# Side-chain swaps in a minibinder against a Clostridium sigma factor

The target was a sigma-70 family RNA polymerase sigma factor from Clostridium, possibly a single domain of it.

Target sequence: MNTNDEFRRVEAMLYNYKNTLAEIKILKRDLEILENDYRGTGAISYEEKTGKTNAFSSEVENEVIKRAEKIQRLKNKIRLKEIEIENIDDAIESLLDDEQLLVKERYFNKKSNKHVANLFNVAEQTACDYKSKVINKLMPLLISNSDYIQK

Starting binder sequence: SEEEYEDPDFESDEEQLEYVEDQMEEYEEEFEEKVEQGLLSESAIHVQEFRLEVLVEDYEQAQEFKEDGDGDSDQLRIMLYNIDRYMRDLE

In silico complex, binder last:
Amino acid sequence: MNTNDEFRRVEAMLYNYKNTLAEIKILKRDLEILENDYRGTGAISYEEKTGKTNAFSSEVENEVIKRAEKIQRLKNKIRLKEIEIENIDDAIESLLDDEQLLVKERYFNKKSNKHVANLFNVAEQTACDYKSKVINKLMPLLISNSDYIQK
Amino acid sequence: SEEEYEDPDFESDEEQLEYVEDQMEEYEEEFEEKVEQGLLSESAIHVQEFRLEVLVEDYEQAQEFKEDGDGDSDQLRIMLYNIDRYMRDLE
């Protein structure tokens, strides 16, 4: 990945920040539904289970295991997205107050460069240069040298 | 080759908007094909339906920005680039 690609990758992470937050909320709702179904299944009466063959009991156990694996995979997916958001939040916290405001206005609220220039009472070229400086500050914080995710 | 994704060159904002709209249609068609073929779990379908809603909303926001964004064509290009990238970011 070259430096221009890293710059655009950071921009994309910031532009998609709110979308990633929304995906986390949707996935958490899906997790709640999936976990409630599991609890309903776990409430099957003891009488129904004791009247079955070993083959039938093994099929029920396999379905419980498969559902537990789905739940765990969904939890892991949610956690990975939460870590991504935490990394962005931490990186932004390291910025000066004006730099944080620039990120919020330019990337989270998707405002024009002219809007930001007016906000800071500077020329448009100055606001553009400031944006580039802020993204360059964020690059080493968000583009890790050992970019690994535990699997 | 290890070529990274490269930004397409567009002659106008209108050309980029049309490109992104076409990509969104292909993305939706691919989704529908996968559903029809039984290739997606219910959870994957739910996430994908959400992503399609986000893409439509983000595209509409970009169109509004084109009209109201003070002629900031560079910002509009970046917004449209990120819609395209969101479609390619398979999660």
């Amino acid at each position: 990945m070259n430096t221009n690609d890293e710059f655009r990758r950071v921009e994309a992470m910031l532009y998609n920040y709110k979308n990633t937050l929304a995906e986390i909320k949707i996935l958490k709702r899906d997790l709640e539904i999936l976990e409630n179904d599991y609890r309903g299944t776990g409430a099957i009466s003891y009488e129904e289970k004791t009247g079955k063959t070993n083959a039938f009991s093994s099929e029920v156990e396999n379905e419980v295991i498969k559902r537990a694996e789905k739940i765990q995979r969904l939890k892991n997916k949610i956690r990975l997205k939460e870590i991504e958001i935490e990394n962005i939040d931490d990186a932004i916290e390291s910025l000066l107050d004006d730099e944080q405001l620039l990120v919020k206005e330019r990337y989270f609220n998707k405002k024009s460069n002219k809007h930001v220039a007016n906000l800071f009472n500077v020329a448009e070229q100055t606001a553009c240069d400031y944006k580039s400086k802020v993204i360059n500050k964020l690059m080493p914080l968000l583009i890790s040298n050992s970019d690994y995710i535990q699997k | 080759s290890e070529e990274e994704y490269e930004d397409p060159d567009f002659e106008s904002d209108e050309e980029q908007l049309e490109y992104v709209e076409d990509q969104m249609e292909e993305y939706e068609e691919e989704f529908e094909e996968k559903v029809e073929q039984g290739l997606l779990s219910e959870s994957a379908i739910h996430v994908q339906e959400f992503r399609l809603e986000v893409l439509v909303e983000d595209y509409e926001q970009a169109q509004e920005f084109k009209e109201d964004g003070d002629g900031d064509s560079d910002q509009l290009r970046i917004m449209l680039y990120n819609i395209d990238r969101y479609m390619r970011d398979l999660e």

All structures and outcomes described here were predicted by computation, and none was measured.

## The interface from helix 2 to helix 3

The first variant, S43N/D72Q, ranked far lower than the starting design. Ser43, in the binder's helix 2, had lightly touched the target's Asp30 and Leu74, while Asp72, in a binder loop, had formed a salt bridge with the target's Arg106. The variant had no reliable pose, so its contacts could not be read. Glutamine lacks the charge for that bridge and asparagine needs more room than serine, but the two effects could not be separated. The starting design remained the current lead.

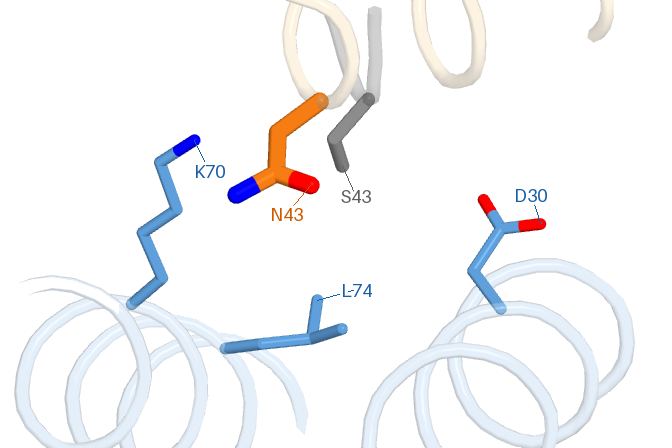
S43N near the target's Asp30, Lys70 and Leu74, with the variant laid onto the earlier design's pose, the old side chain gray, the new one orange and target residues blue. The close-ups each come from a single predicted structure, whose polar contacts are dashed; a bond that most other predictions lack is treated as absent in the text.

Y81H/R85E, both in helix 3, scored above the starting design and became the current lead. Histidine at binder position 81 lay against the target's Arg8, as tyrosine had. The binder's Arg85 had sat close to the target's Arg9, positive beside positive, whereas Glu85 rested on the target's Ala12. Elsewhere, the binder's Phe65 and Gln75 lost their packing with the target's Ser112 and Arg106, respectively. Relief of charge repulsion was a plausible reason for the gain, although neither swap was tested alone here.

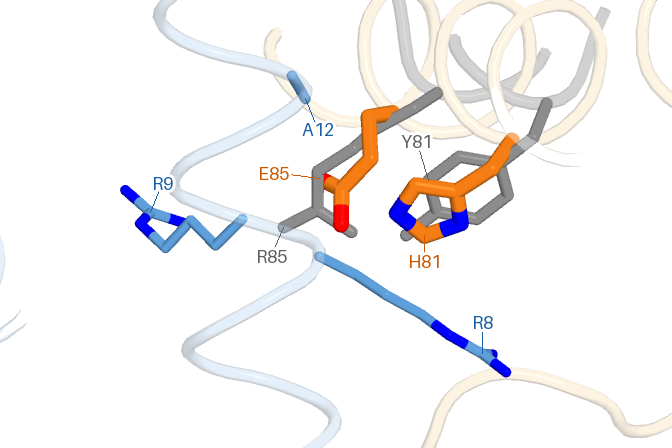
Y81H/R85E beside the target's Arg8, Arg9 and Ala12.

With V54T in helix 2, the modelled interface deteriorated. The binder's Val54 had packed against the target's Asn19, which threonine only grazed. Threonine has nearly the same shape but replaces a methyl with a hydroxyl, and that polar group may have found no useful partner. Valine was kept.

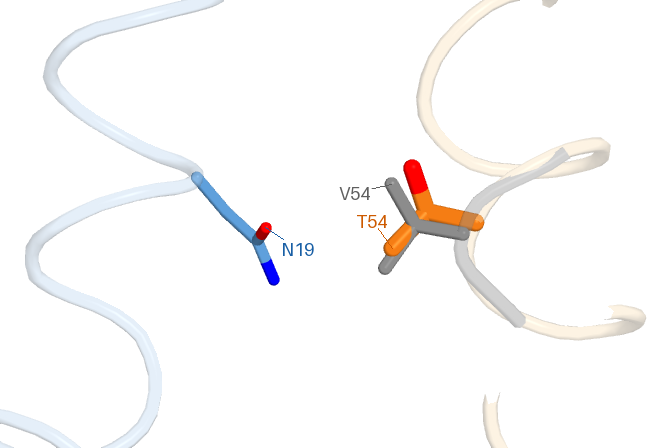
V54T next to the target's Asn19.

R51H, one turn earlier in the same helix, ranked far worse than the current lead. The binder's Arg51 had lain along the target's Glu23 and formed a salt bridge with it, despite the positive charge of the target's Lys81 nearby. With histidine, the complex could not be modelled with confidence. Histidine is shorter and mostly uncharged, so it probably could not replace that pairing, and arginine stayed.

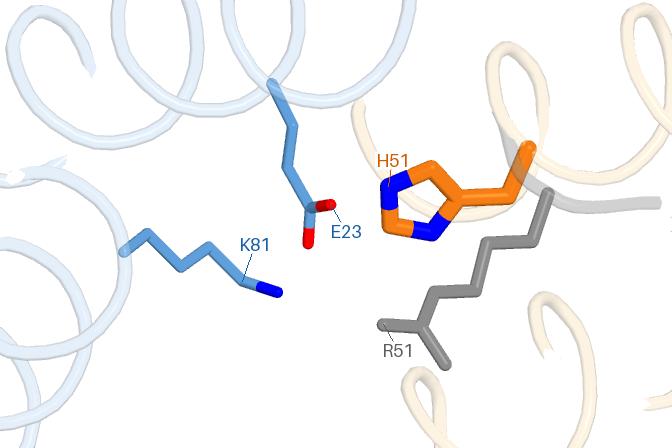
R51H with the target's Glu23 and Lys81.

N82S in helix 3 ranked higher and was carried forward. The binder's Asn82 had packed against the target's Tyr15 and hydrogen-bonded to its Asn16. Serine kept the Tyr15 contact, also sat against the target's Ala12, and reached Asn16 through a backbone hydrogen bond. The binder's Met79 now met Tyr15 as well, and its Gln75 returned to the target's Arg106, although its Asp74 came close to the target's like-charged Glu11. The smaller side chain may have let helix 3 settle more snugly.

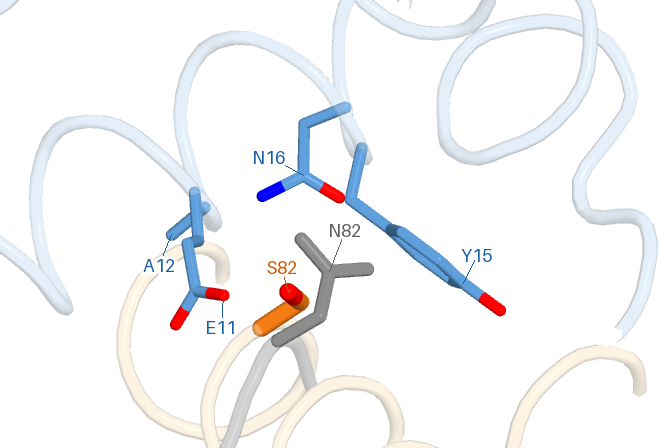
N82S among the target's Glu11, Ala12, Tyr15 and Asn16.

## The N-terminal loop and the start of helix 2

P8R left the ranking about where it was. Pro8, in the binder's N-terminal loop, had only brushed the target's Arg8, and the new arginine made no lasting contact. The binder's Gln75 lost its packing against the target's Arg106, with no evident cost. This loop position seemed to contribute little, and the current lead kept its proline.

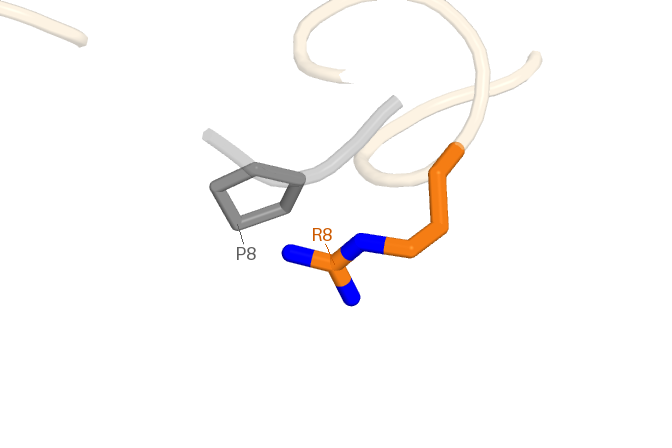
P8R, with the old binder laid onto the new pose and no target residue close enough to be drawn.

V47R/D58G, both in helix 2, scored far below the current lead and was dropped. The binder's Val47 had nestled against the target's Glu23 and Leu27. Arginine retained only the leucine contact and brought a positive charge near the target's Lys77. The binder's Asp58 had formed a salt bridge with the target's Lys110, whereas glycine held no contact, and the binder's Ser43 also came away from the target's Asp30. Repulsion, the missing bridge and glycine's tendency to loosen a helix could all have contributed.

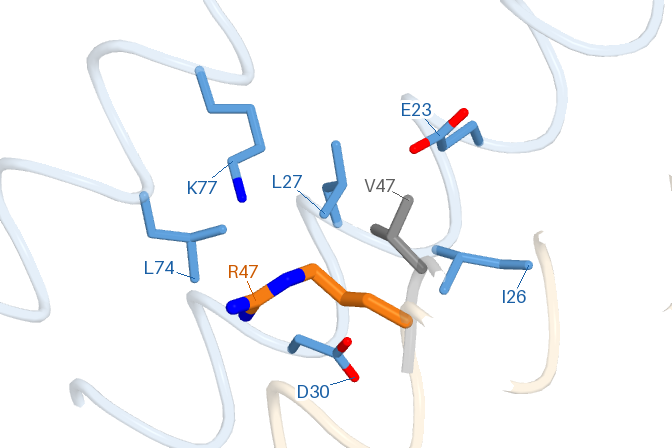
V47R facing the target's Glu23, Ile26, Leu27, Asp30, Leu74 and Lys77.

The single swap S43T ranked worse. In the current lead, the binder's Ser43 packed against the target's Asp30, but threonine only skimmed Asp30, Leu27 and Leu74. The binder's Val47 also lost its contact with the target's Glu23. The extra methyl may have nudged this end of helix 2 out of place, so that more neighbours did not mean a closer fit. Serine was retained.

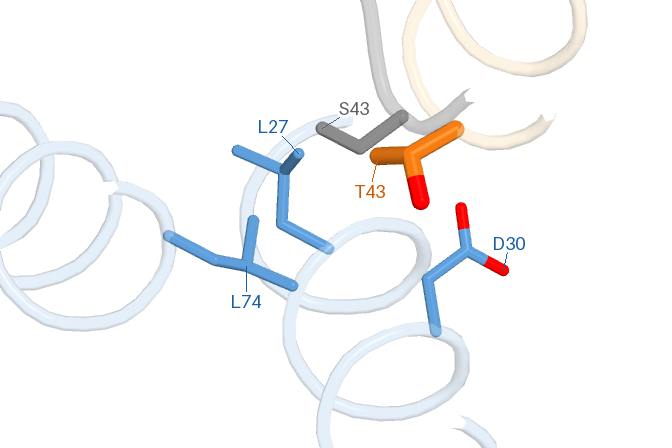
S43T near the target's Leu27, Asp30 and Leu74.

## Charged patches around both helices

H81E in helix 3 scored about level with the current lead. Glutamate kept histidine's packing against the target's Arg8 and added a salt bridge to it, but also sat near the target's negative Glu11. The binder's Arg77 approached the target's Lys131, another like-charge pair, and the binder's Asp72 and Gln75 lost their bridge and packing with the target's Arg106. These costs may have cancelled the new attraction. The swap was not adopted.

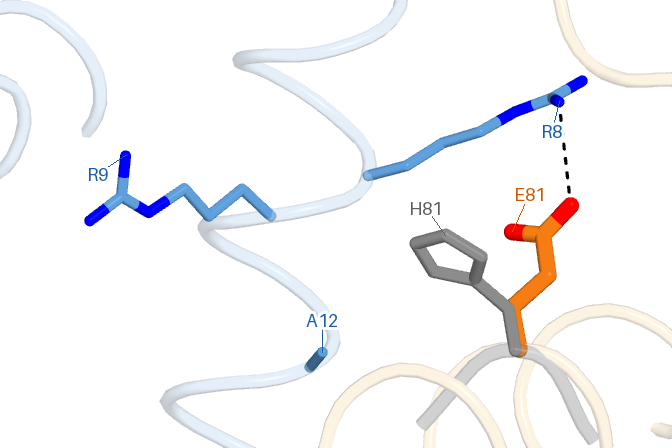
H81E beside the target's Arg8, Arg9 and Ala12.

The modelled interface deteriorated with A44W, near the start of helix 2. Like the alanine it replaced, the binder's tryptophan made only glancing contact with the target's Lys77, so the large ring found little to cover. Farther away, the binder's Asp58 lost its bridge to the target's Lys110, and its Asp72 and Gln75 let go of the target's Arg106. The local contacts did not explain these distant losses. Alanine stayed.

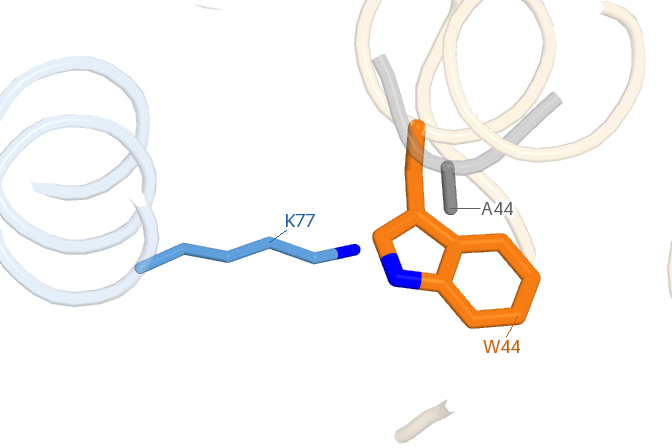
A44W next to the target's Lys77.

D7T/R51L ranked far lower than the current lead and was discarded. The binder's loop residue Asp7 had been near the target's like-charged Asp5, while threonine just reached the target's Arg8. At binder position 51, leucine removed the repulsion from the target's Lys81, but gave up the salt bridge and hardly met the target's Glu23. The binder's Val47 left Glu23 too, although its Tyr86 gained a hydrogen bond to the backbone of the target's Asn19. Given the earlier R51H result, losing the arginine was the likelier cause, though D7T was never tested separately.

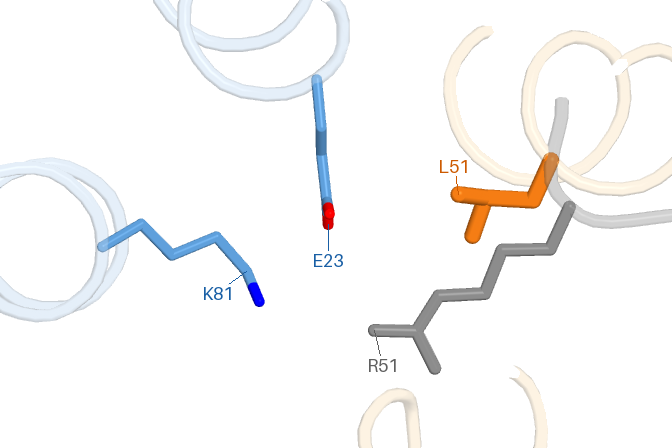
R51L with the target's Glu23 and Lys81.

## Around the target's Tyr15 and Tyr107

I78M in helix 3 improved the modelled interface and became the current lead. The binder's Ile78 had packed against the target's Glu11 and Tyr15, and methionine kept both while extending to the target's Tyr107. The binder's Gln75 traded its packing on the target's Arg106 for a hydrogen bond to the backbone of the target's Lys111, and the binder's Asp74 was no longer close to Glu11. A flexible, unbranched side chain may have fitted more comfortably against the tyrosine rings.

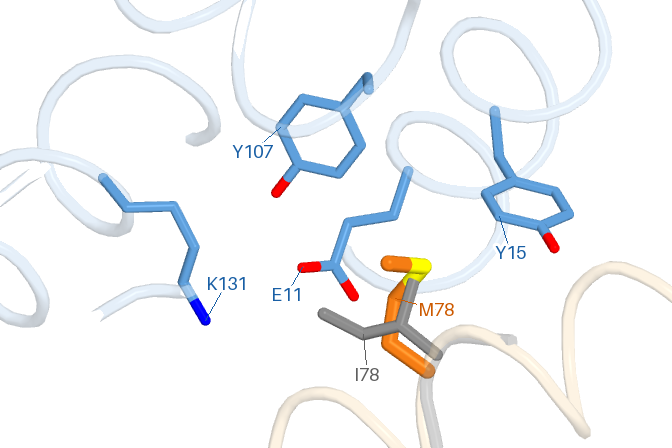
I78M among the target's Glu11, Tyr15, Tyr107 and Lys131.

At the same position, M78L scored below the new lead. Leucine touched the same target residues, Glu11, Tyr15 and Tyr107, so reaching Tyr107 was not sufficient. The binder's Asp70 gained a salt bridge with the target's Lys114, but it and the binder's Phe65 lost contact with the target's Ser112. The binder's Asp58 also lost a hydrogen bond to the target's Asn19. Leucine's branched shape may have seated the binder slightly differently, and methionine was kept.

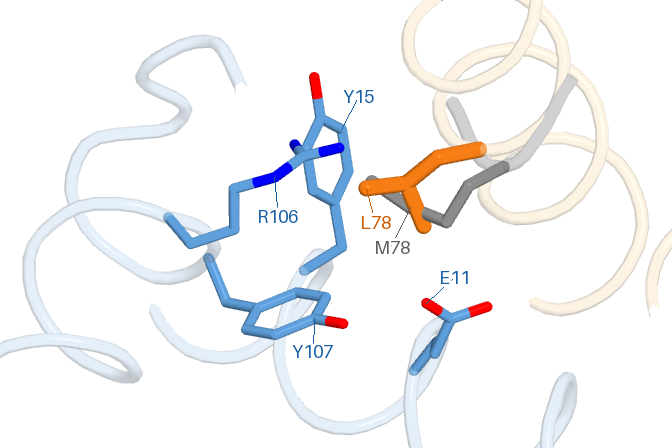
M78L near the target's Glu11, Tyr15, Arg106 and Tyr107.

M78L/H81Y also ranked lower and was set aside. Leucine again matched methionine's target contacts, while the binder's Tyr81 covered the target's Ala12 in addition to the Arg8 that histidine had touched. The binder's Asp7 lost a salt bridge with Arg8, and its Asp58 and Phe65 again lost their links to the target's Asn19 and Ser112. Since M78L alone had ranked worse, the result could not be blamed on the tyrosine.

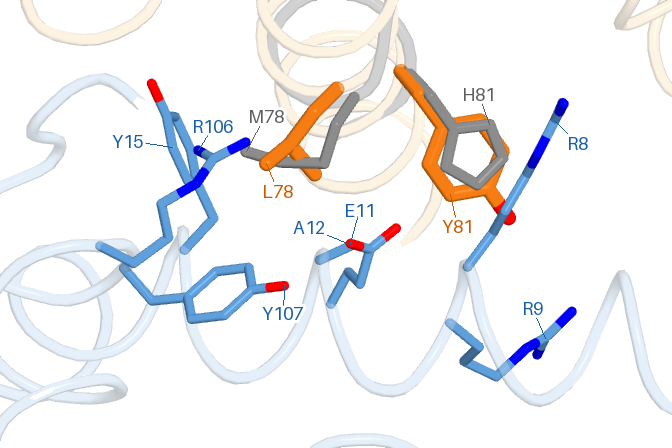
M78L/H81Y with the target's Arg8, Arg9, Glu11, Ala12, Tyr15, Arg106 and Tyr107.

## The helix 2 face and its surroundings

V54L ranked worse than the current lead. By this stage the binder's Val54 only lightly touched the target's Asn19, and leucine packed against it more fully. The binder's Ser43 gained a hydrogen bond to the target's Asp30, but its Val47 lost contact with the target's Glu23. Both the more polar threonine and the larger leucine had now scored below valine, which suggested that a small nonpolar side chain suited this spot. Valine remained.

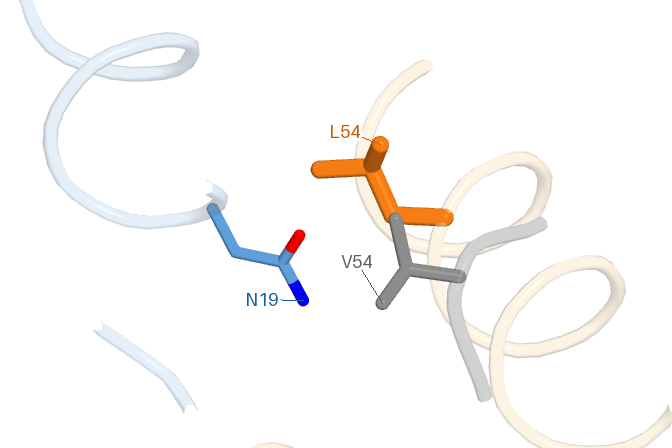
V54L next to the target's Asn19.

A44L/F50V/D72N/M78L ranked about the same as the current lead and did not replace it. The binder's Leu44 grazed the target's Lys77, where alanine had held no contact. Its Phe50 had spread across the target's Asn19, Ala22, Glu23 and Ile26, but valine reached only Ile26. Its Asn72 lost the hydrogen bond that aspartate had made to the backbone of the target's Asn113, and its Leu78 met the target's Glu11 and Tyr15 but not Tyr107.

The pose shifted as well. The binder's Asp58 moved its hydrogen bond from the target's Asn19 to Tyr15, its Gln61 bonded to the backbone of the target's Lys110, and its Asp70 lay against the target's Ser112. The binder's Arg51 no longer packed along the target's Glu23, and its Gln75 lost a hydrogen bond to the target's Arg106. The new pose may have compensated, but the contacts did not clearly explain the level result.

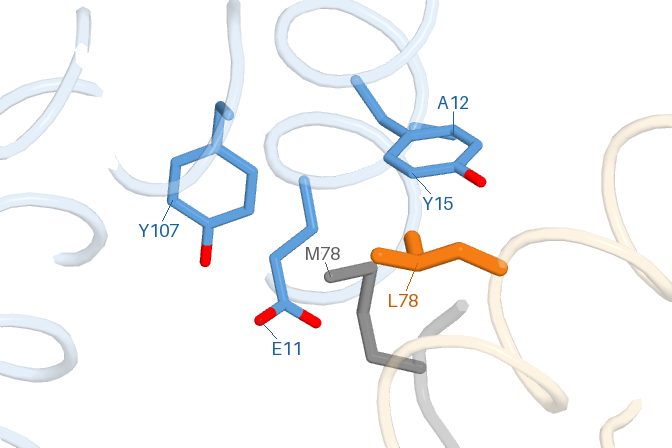
M78L near the target's Glu11, Ala12, Tyr15 and Tyr107, with the old binder laid onto the new pose.

Y5W/A44D/H81Y/D89E scored above the current lead, and all its swaps were carried forward. The binder's Asp44 formed a salt bridge with the target's Lys77, which alanine could not do. Where histidine had touched only the target's Arg8, the binder's Tyr81 spread over Arg8, Arg9 and Ala12 and hydrogen-bonded to the target's Asp5. In the binder's loop, Trp5 lost tyrosine's faint contacts with the target's N-terminal residues. In helix 3, Glu89 came near the target's like-charged Glu84, where aspartate had made no contact.

The binder's Gln75 also bonded to the backbone of the target's Asn113, while the binder's Asp7 lost its bridge to the target's Arg8, and its Phe65 and Asp70 left the target's Ser112. The Asp44 bridge and broader tyrosine packing were plausible contributors, but no swap was isolated.

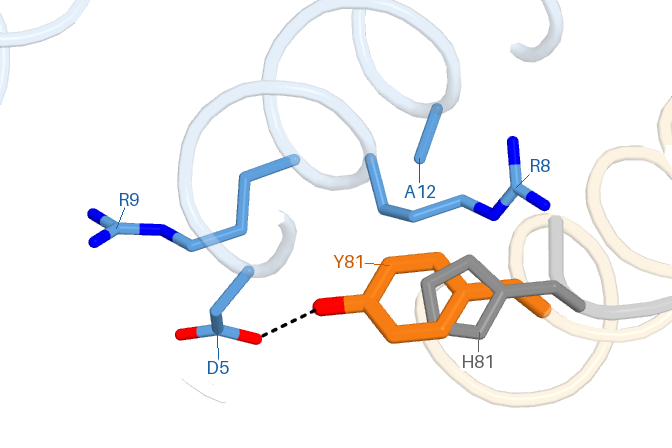
H81Y against the target's Asp5, Arg8, Arg9 and Ala12.

## The whole interface

That variant was the best overall. It ranked far higher than the starting design and had a confidently predicted interface. It carried Y5W/A44D/I78M/N82S/R85E/D89E, with position 81 back at its original tyrosine.

Final binder sequence: SEEEWEDPDFESDEEQLEYVEDQMEEYEEEFEEKVEQGLLSESDIHVQEFRLEVLVEDYEQAQEFKEDGDGDSDQLRMMLYSIDEYMRELE

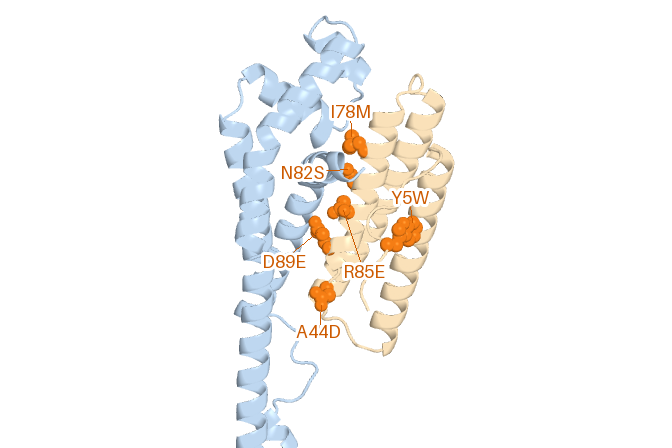
The whole final complex, with the target pale blue, the binder pale orange and side chains that differ from the start shown as orange spheres.

On binder helix 2, the predictions favored a long, positive Arg51 paired with the target's Glu23, a small Ser43 against its Asp30, and compact valines at positions 47 and 54. The best design also had acidic Asp44 and Asp58 facing the target's Lys77 and Lys110, and His46 hydrogen-bonded to Asp30. The binder's aromatic Phe50 covered the target's helix from Asn19 to Ile26, although a shifted variant managed without it.

On binder helix 3, the predictions favored flexible Met78 against the target's Tyr15 and Tyr107, and small Ser82 beside its Ala12 and Asn16. The binder's Tyr86 lay over the target's Asn16, Asn19 and Glu23, and its Gln75 hydrogen-bonded to the target's Arg106. Binder position 81 accepted several side chains that could lie along the target's Arg8. Glutamate appeared preferable to arginine at binder position 85, near the target's Arg9, though that swap was only tested with another.

The predictions argued against removing Arg51, enlarging binder positions 43 or 54, making position 54 polar, putting tryptophan at 44 or using a branched side chain at 78. They also disfavored arginine at binder position 47 combined with glycine at 58. A new salt bridge or extra packing did not guarantee a higher rank when contacts elsewhere were lost.